Sequence Changes in an Antibody Fv Modelled Against a DUF6686 Family Protein

The target is a DUF6686 family protein from uncultured Roseivirga sp.

Target sequence: MNQCQTKILAEGNHFNVSYCGCCKRIGLFYNNILSGFDVIEFEHFSEGVQSLNFNEGAILFPNHELYIIVTTCHPDVQFCFNHDEFSQFQNLMEEARLMLDVYTALEA

Starting Fv, with heavy (HC) and light (LC) chains each numbered sequentially: VH: EVQLVESGGGLVQPGGSLRLSCAASGYTFLFFNIHWVRQAPGKGLEWIGGIAAFNLYPIFSPKFKGRFTISADTSKNTAYLQMNSLRAEDTAVYYCARSRNWQKLPYWGQGTLVTVSS VL: DIQMTQSPSSLSASVGDRVTITCRASSSDLYLIEHWYQQKPGKAPKLLIYSAEILYSGVPSRFSGSRSGTDFTLTISSLQPEDFATYYCQQVDIFPQQRTFGQGTKVEIK

Co-folded model of the target and the binder:
Amino acid sequence: MNQCQTKILAEGNHFNVSYCGCCKRIGLFYNNILSGFDVIEFEHFSEGVQSLNFNEGAILFPNHELYIIVTTCHPDVQFCFNHDEFSQFQNLMEEARLMLDVYTALEA
Amino acid sequence: EVQLVESGGGLVQPGGSLRLSCAASGYTFLFFNIHWVRQAPGKGLEWIGGIAAFNLYPIFSPKFKGRFTISADTSKNTAYLQMNSLRAEDTAVYYCARSRNWQKLPYWGQGTLVTVSS
Amino acid sequence: DIQMTQSPSSLSASVGDRVTITCRASSSDLYLIEHWYQQKPGKAPKLLIYSAEILYSGVPSRFSGSRSGTDFTLTISSLQPEDFATYYCQQVDIFPQQRTFGQGTKVEIK
């Protein structure tokens, strides 16, 4: 009866973060892209995202809009967020990390 | 207190190889990118390439792809530039520099001189 | 490849003068971002302006940047003795992920 069940760590409109306890993998579904992480990779990614400040890190695109770029594990794919989107993404990462800690503690 | 310190420069003969090191301190290495930029005596700046510490994936200027390799060791907070088949025109000061998200370069090392001559 | 053509290659000016340095990118791109650096003899470059127009922290307000299409301008509104240096523009092109410096402009004080 040890079926691999994914758990939602955080979710919102058009995005979620899921955890597979038996696989030790995390899925980030965001804007029709699914990204996979090992637990340690996700911890590092989320810590990096939380350490960013939009006002310090954002750049002005040629269309005169400010975006912050968040690097992924693939060098040709990067997230590109405006201020509101980035704030939501940071909240998503914070919630996902909190729930990851809960679920990993329950597995011990 | 962010510091980048290049080392490994020196005199080398044409056709030789050399590995430069960029030792980083004062920040969380994993979150940033290290770039290599060189400057021949009396000349302008030339971007060689860089590496993201998060994923260890390097990118290169097309001019240097194949001759130079870039790597990093996250346990030592150090990035490396391996240079092979060196030529006299590779004589330059080599800088490492740090960016976040592959953009601006606010922090630079002091540079290390590489001289390629017979 | 995008090339950055920087002009003039050198200039002489007096303290208090308004100085203008230009860079032109060889083509436009939706993702063409541009930065300016200052380099003094024997020193590493220092970031002045990023995203063409944003002043980096700690940089004096006499420095400013602007963009019109593929033309980029660095302006020093009132040249000071410490502004003797070489200035470089840099473009960042995410396709094909290249970073190209201009040739540099040496600013000499008369």

All structures, and the effects of all changes, are computed predictions rather than measurements.

Candidate 1. The starting design, as the incumbent, receives the change HC Phe32 to Lys. This CDR-H1 residue has no consistent contact with the target. The candidate underperforms badly in silico and is discarded. No reliable binding mode emerges. Contacts do not explain the result, though the ring may support the loop from within.

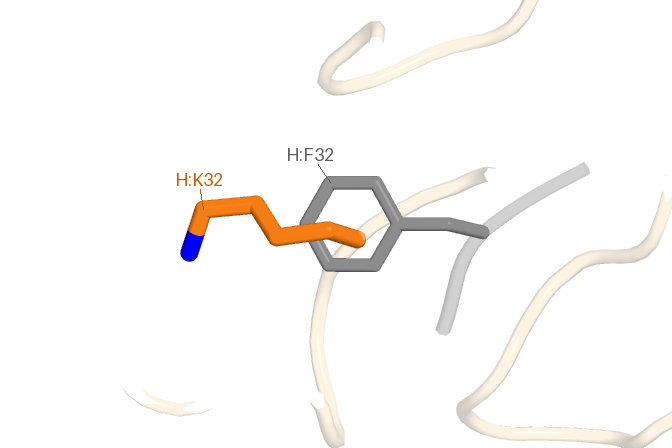
HC Phe32 to Lys, with the old side chain gray and the new one orange; target residues, blue in these close-ups, are too distant to be drawn. Only one of the repeated predictions is pictured each time, with dashes for its possible hydrogen bonds; the text counts only contacts that most of the models share.

Candidate 2. HC Leu30, which rests against His44 on a target helix, changes to Asp. The change is predicted to be deleterious, and the incumbent stays. The model cannot place the Fv with confidence. A short, charged side chain is probably a poor substitute for leucine's nonpolar surface against the histidine ring.

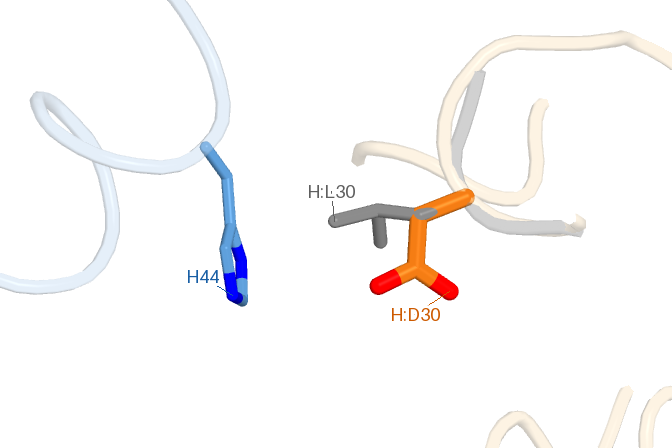
HC Leu30 to Asp, shown with target His44.

Candidate 3. CDR-L1 takes two changes, LC Leu32 to Gln and LC Ile33 to Phe. The leucine only grazes target Pro62, while the isoleucine packs against Ile59 and Phe61 on a target strand. The pair is predicted to be strongly deleterious and is dropped. The complex is left uncertain. A rigid ring may crowd this hydrophobic patch, but the glutamine could also be responsible.

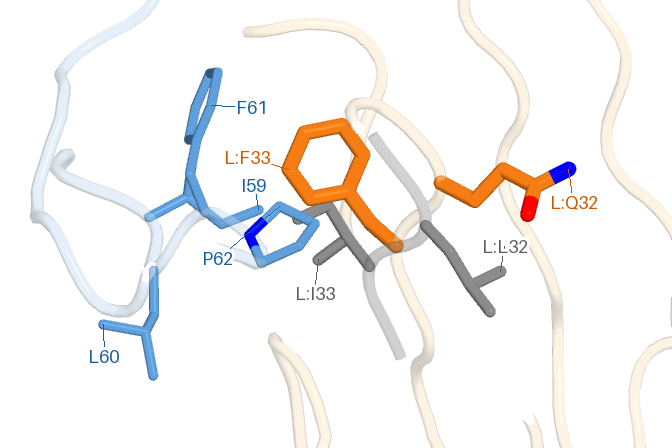
LC Ile33 to Phe and LC Leu32 to Gln, with target Ile59, Leu60, Phe61 and Pro62.

Candidate 4. HC Leu30 to His is combined with LC Ile54 to Val in CDR-L2. The leucine contacts target His44, and the isoleucine brushes target Leu60 and Leu66. In silico, the candidate falls far short of the incumbent and is set aside. It yields no dependable structure. One change adds polarity and the other trims nonpolar surface, and their effects cannot be separated.

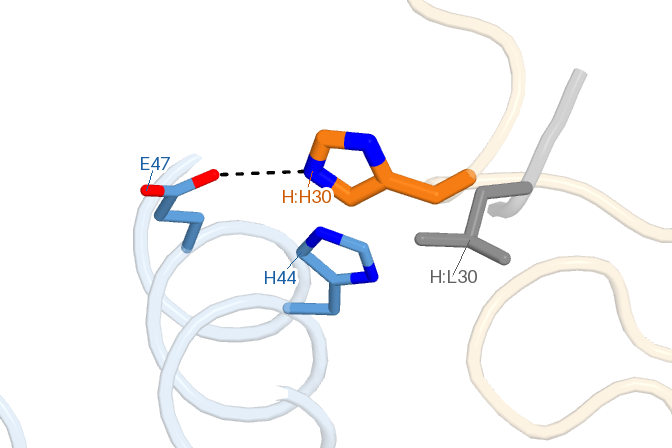
HC Leu30 to His, with target His44 and Glu47.

Candidate 5. The changes are HC Leu30 to Phe, beside target His44, and HC Arg100 to Lys in CDR-H3. The arginine hydrogen-bonds to target Ser51 and the Gly48 backbone, and lies against Leu52. The candidate underperforms heavily in silico and is not kept. Its placement is unresolved. Lysine retains the charge but lacks the broad guanidinium group that can bridge separate acceptors, a plausible cost, although the phenylalanine may contribute.

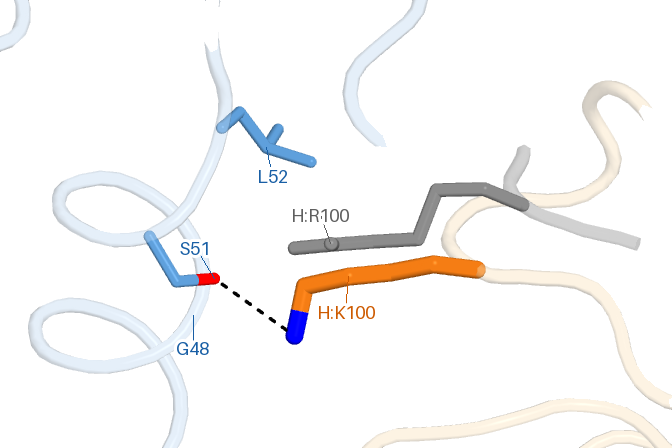
HC Arg100 to Lys, with target Gly48, Ser51 and Leu52.

Candidate 6. In CDR-H2, HC Tyr57 changes to Asp. The tyrosine packs against Pro75 in a target loop. The predicted effect is strongly deleterious, so the incumbent remains. No credible complex is obtained. Aromatic faces pair well with proline rings, and a small carboxylate probably cannot replace that contact.

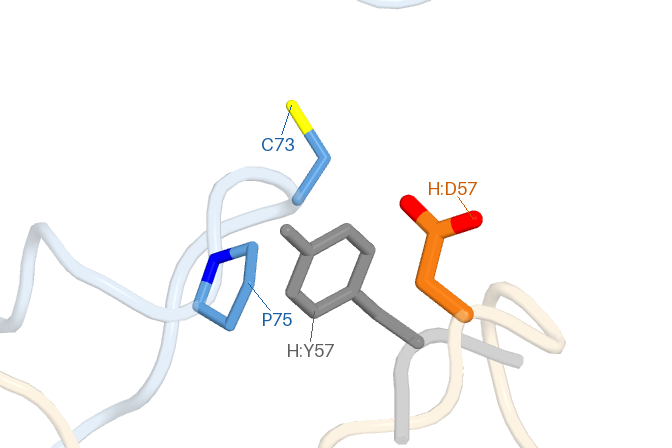
HC Tyr57 to Asp, with target Cys73 and Pro75.

Candidate 7. HC Asn55 to Leu in CDR-H2 accompanies HC Trp102 to Tyr in CDR-H3. The asparagine hydrogen-bonds to the target backbone at Thr72 and Cys73 and packs against the latter; the tryptophan lightly contacts target Thr71 and Gln78. Together the changes are predicted to be highly deleterious, and neither is retained. The binding mode is uncertain. Leucine may fit this loop poorly, or the smaller ring may give CDR-H3 less support.

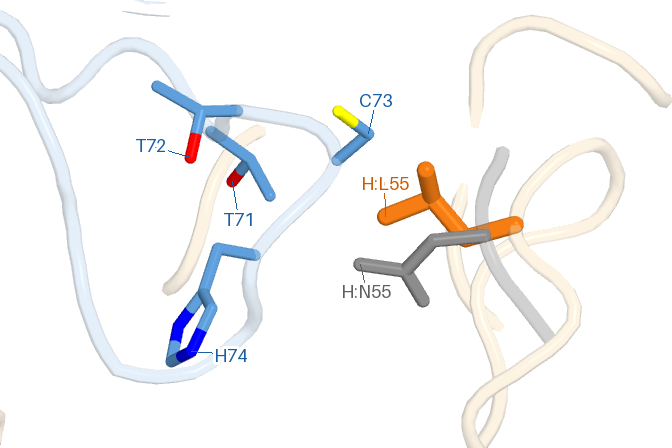
HC Asn55 to Leu, with target Thr71, Thr72, Cys73 and His74.

Candidate 8. HC Leu30 changes to Val and HC Phe31 to Leu. The original pair covers the target helix, the leucine at His44 and the phenylalanine at Glu47, Gly48 and Ser51. This candidate underperforms in silico by a wide margin and is dropped. The model settles on no clear arrangement. Both replacements are smaller, and together they may leave too little surface against the helix.

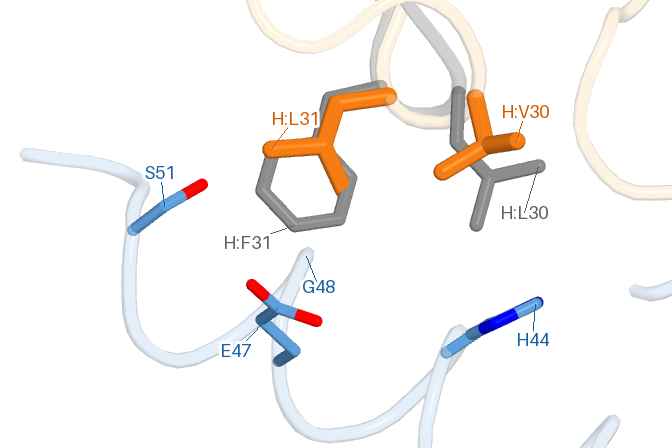
HC Phe31 to Leu and HC Leu30 to Val, with target His44, Glu47, Gly48 and Ser51.

Candidate 9. HC Lys104, a CDR-H3 residue that hydrogen-bonds to the backbone of target Glu56, changes to Gly. The change is predicted to be strongly deleterious and is rejected. The Fv has no well-defined position. Glycine removes the side-chain donor and adds flexibility, so it probably costs an anchor and may also loosen the loop.

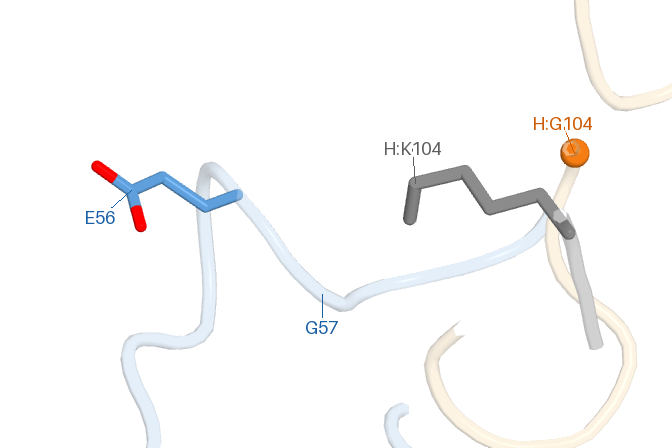
HC Lys104 to Gly, with target Glu56 and Gly57.

Candidate 10. HC Arg100 to Tyr is paired with HC Lys104 to Gln. The arginine engages target Gly48, Ser51 and Leu52, and the lysine the target's Glu56 backbone. The candidate greatly underperforms in silico, leaving the incumbent in place. No trustworthy interface is modelled. Both new residues can donate hydrogen bonds, so the loss may reflect reach, geometry or the removal of positive charge.

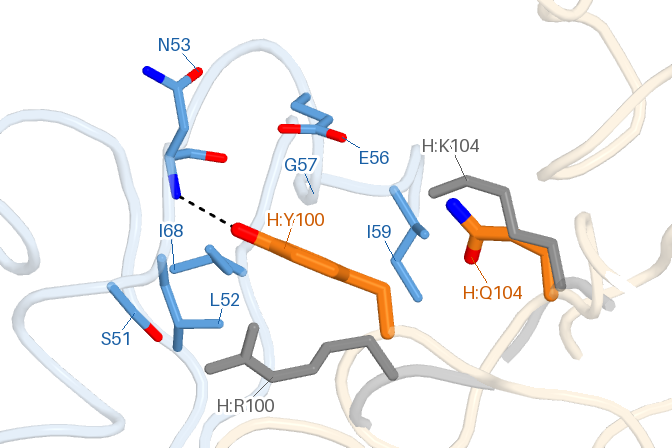
HC Arg100 to Tyr and HC Lys104 to Gln, with target residues including Ser51, Leu52, Glu56 and Ile59.

Candidate 11. HC Asn55 changes to Tyr, as does LC Leu30 in CDR-L1. The asparagine bonds to the target backbone at Thr72 and Cys73, while the leucine just reaches target Pro62. The candidate outperforms the incumbent in silico by a wide margin and replaces it. HC Tyr55 trades the hydrogen bonds for packing against target Thr72 and Cys73, and LC Tyr30 packs against and hydrogen-bonds to target Asn63. HC Phe54 loses its contacts with target Phe45 and Cys73. The larger rings probably cover more surface, but neither can be credited alone.

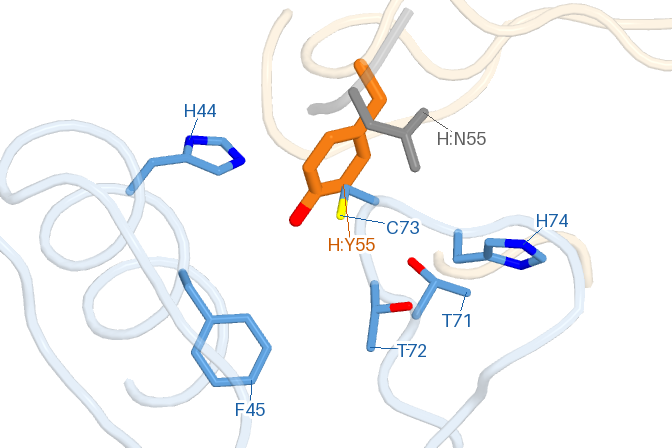
HC Asn55 to Tyr, with target His44, Phe45 and Thr71 through His74.

Candidate 12. The new incumbent receives HC Phe54 to Thr and HC Tyr55 to Met. These CDR-H2 rings lie against target His44 and against target Thr72 and Cys73, respectively. The combination is predicted to be severely deleterious and is discarded. The complex becomes uncertain. A small polar residue and a flexible thioether probably cannot reproduce the broad surface of adjacent aromatic rings.

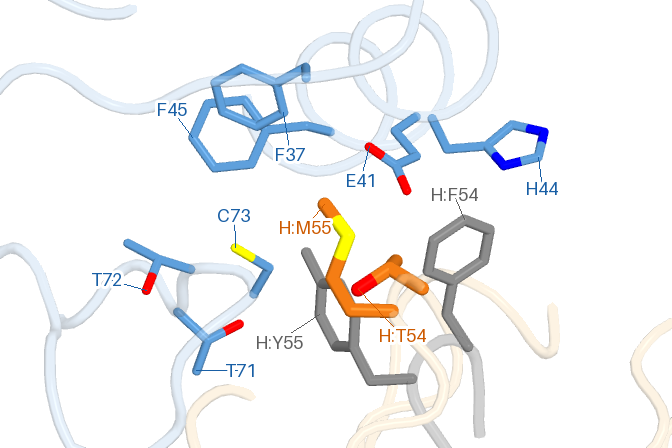
HC Tyr55 to Met and HC Phe54 to Thr, with target residues including His44, Phe45, Thr72 and Cys73.

Candidate 13. HC Phe31, now packed against target His44, Glu47 and Gly48, changes to Thr. The candidate underperforms sharply in silico and is not carried forward. No convincing binding mode remains. Glycine leaves a flat, open spot on the target helix, which a phenyl ring can cover and threonine probably cannot.

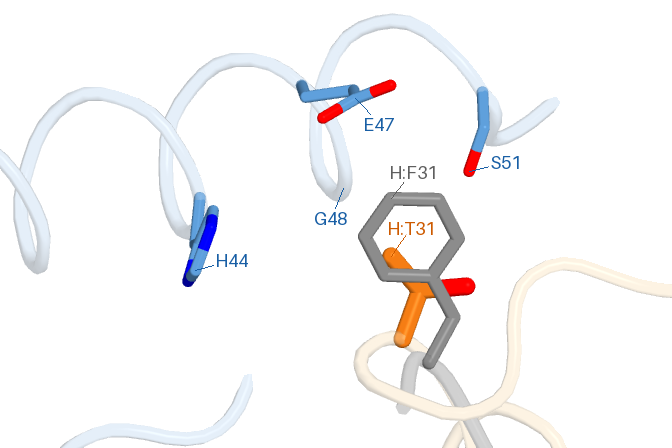
HC Phe31 to Thr, with target His44, Glu47, Gly48 and Ser51.

Candidate 14. HC Tyr55, which lies against target Thr72 and Cys73, changes to Trp. The change is predicted to be beneficial, and this candidate becomes the incumbent. The tryptophan keeps those contacts, extends to target Phe45 and Thr71, and hydrogen-bonds to Thr71 and the Thr72 backbone. Elsewhere, HC Phe54 regains target Phe45, HC Tyr57 reaches target His74, and LC Gln97 bonds to target Gln78, while HC Asn101 loses a bond to the target's Thr71 backbone. The indole appears to suit this junction of helix and loop by combining a wide face with an NH donor.

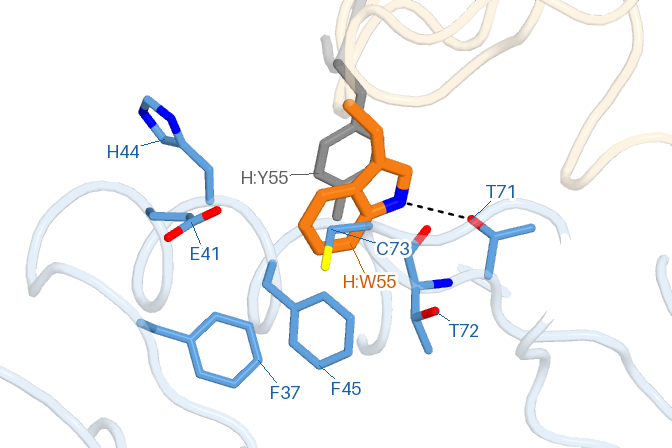
HC Tyr55 to Trp, with target residues including Phe45, Thr71, Thr72 and Cys73.

Candidate 15. HC Arg100 changes to Val and HC Lys104 to Phe. The originals hydrogen-bond to target Gly48 and Ser51 and to target Glu56, respectively. The pair is predicted to be strongly deleterious and is dropped. The valine merely grazes target Leu52, and the phenylalanine packs against target Ile59. HC Phe31 shifts from target Glu47 toward Phe45 and Val49, while HC Leu30 picks up target Glu47. The new packing apparently does not compensate for the lost hydrogen bonds.

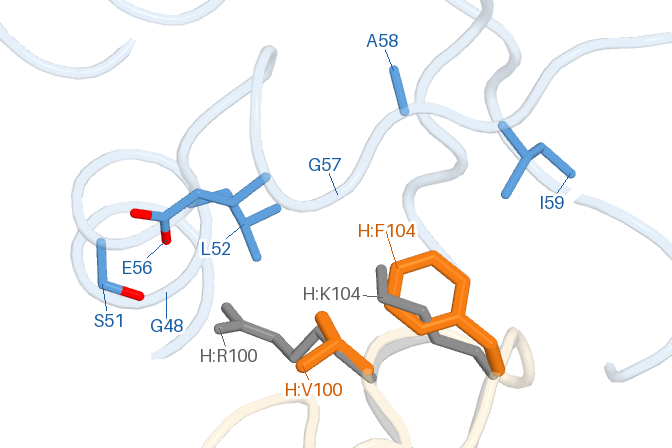
HC Arg100 to Val and HC Lys104 to Phe, with target residues including Gly48, Ser51, Leu52, Glu56 and Ile59.

Candidate 16. HC Phe31 to Lys is combined with the framework change LC Tyr50 to His. The phenylalanine covers target Glu47 and Gly48; the tyrosine skims target Asn55, Glu56 and Ala58. The candidate underperforms greatly in silico, and the incumbent stands. The lysine only brushes target Glu47 and Ser51, and the histidine target Ala58 and Ile59. LC Ile54 gains target Leu60, but HC Leu30, Phe54 and Trp55 lose interactions with target His44, Phe45 and Thr71, respectively. As in candidate 13, losing the ring at HC position 31 is a likely cause, though here it is not isolated.

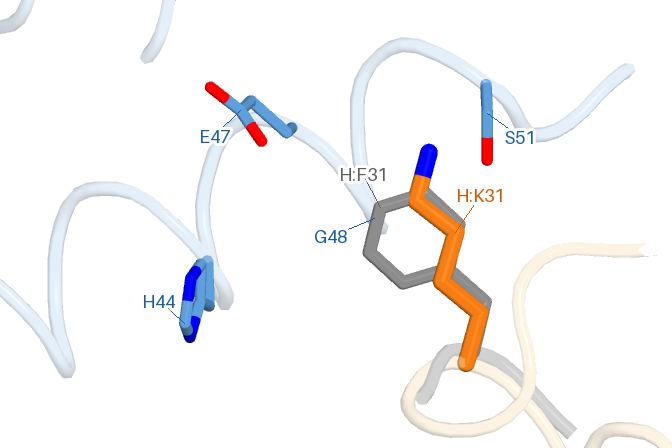
HC Phe31 to Lys, with target His44, Glu47, Gly48 and Ser51.

Candidate 17. The changes are HC Leu30 to Tyr and HC Phe54 to His. Both originals contact target His44, and the phenylalanine also meets target Glu41 and Phe45. The candidate underperforms in silico and is not adopted. The tyrosine packs against and hydrogen-bonds to target His44, and HC Phe31 gains target Ser51. The new histidine keeps target His44 and Phe45 but loses Glu41. Its smaller, more polar ring may cost more than the added bond returns, although either change could be responsible.

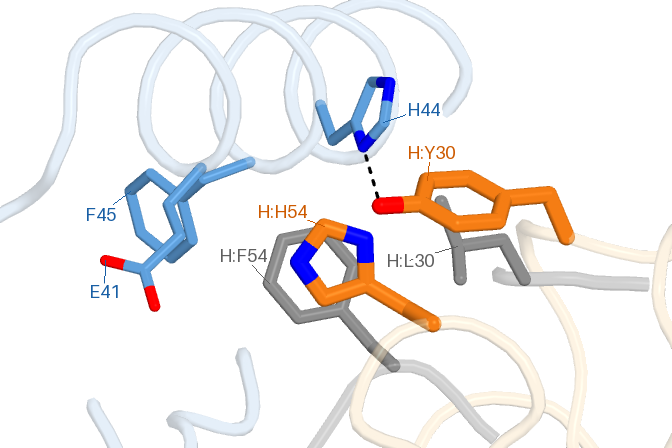
HC Phe54 to His and HC Leu30 to Tyr, with target Glu41, His44 and Phe45.

Candidate 18. HC Trp55 changes to Met and HC Tyr57 to Phe. The tryptophan spans target Phe45 and Thr71 through Cys73, and the tyrosine lies along target Cys73 through Pro75. The predicted effect is strongly deleterious, so the incumbent is retained. The model finds no reliable complex. Methionine lacks both the indole's face and its donor, making it the likelier cause, but the missing tyrosine hydroxyl may also matter.

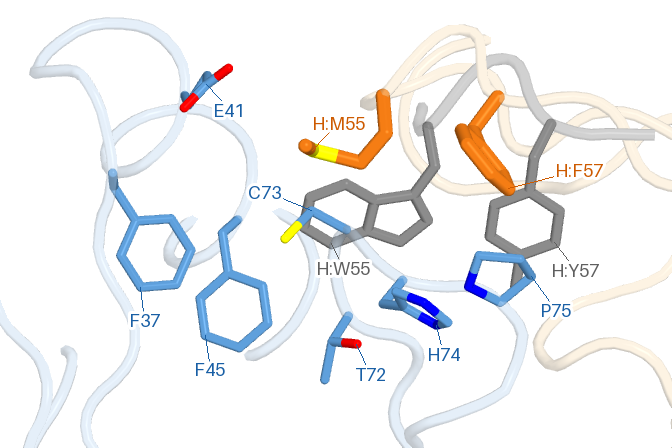
HC Trp55 to Met and HC Tyr57 to Phe, with target residues including Phe45 and Thr72 through Pro75.

The best design overall is candidate 14, which carries HC Asn55 to Trp and LC Leu30 to Tyr. It far outperforms the starting design in silico, and its interface is predicted with confidence.

Final sequence: VH: EVQLVESGGGLVQPGGSLRLSCAASGYTFLFFNIHWVRQAPGKGLEWIGGIAAFWLYPIFSPKFKGRFTISADTSKNTAYLQMNSLRAEDTAVYYCARSRNWQKLPYWGQGTLVTVSS VL: DIQMTQSPSSLSASVGDRVTITCRASSSDYYLIEHWYQQKPGKAPKLLIYSAEILYSGVPSRFSGSRSGTDFTLTISSLQPEDFATYYCQQVDIFPQQRTFGQGTKVEIK

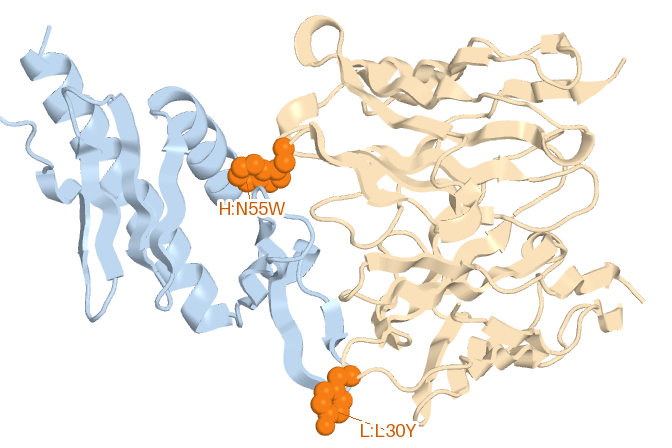
The whole final complex, with the target pale blue, the binder pale orange and side chains that differ from the start as orange spheres.

The predictions favor broad, largely aromatic coverage of the target helix from Glu41 to Gly48 and the loop from Thr72 to Pro75. HC Trp55 bridges the two and adds hydrogen bonding, and it is the only improvement isolated as a single change. HC Phe31 covers target Gly48, HC Tyr57 meets target Pro75, and HC Leu30 and Phe54 lie against target His44.

In CDR-H3, the predictions favor long, positively charged donors: HC Arg100 for target Gly48 and Ser51, and HC Lys104 for the target's Glu56 backbone. HC Asn101 adds a bond to the target's Ile69 backbone.

The target strand from Ile59 to Phe61 takes mainly nonpolar packing, from LC Tyr31, Ile33 and Ile94 among others, with hydrogen bonds from LC Ser51 and Glu53 to target Leu60 and His64. Most of these positions are untested. LC Tyr30 is carried forward, but its own contribution is unknown, and it is not among the final model's main contacts.

The predictions disfavor shrinking the aromatic residues of CDR-H1 and CDR-H2, placing Asp at HC position 30 or 57, and exchanging the CDR-H3 donors for glycine or hydrophobic residues. They also favor keeping HC Phe32, which appears to matter without steadily touching the target.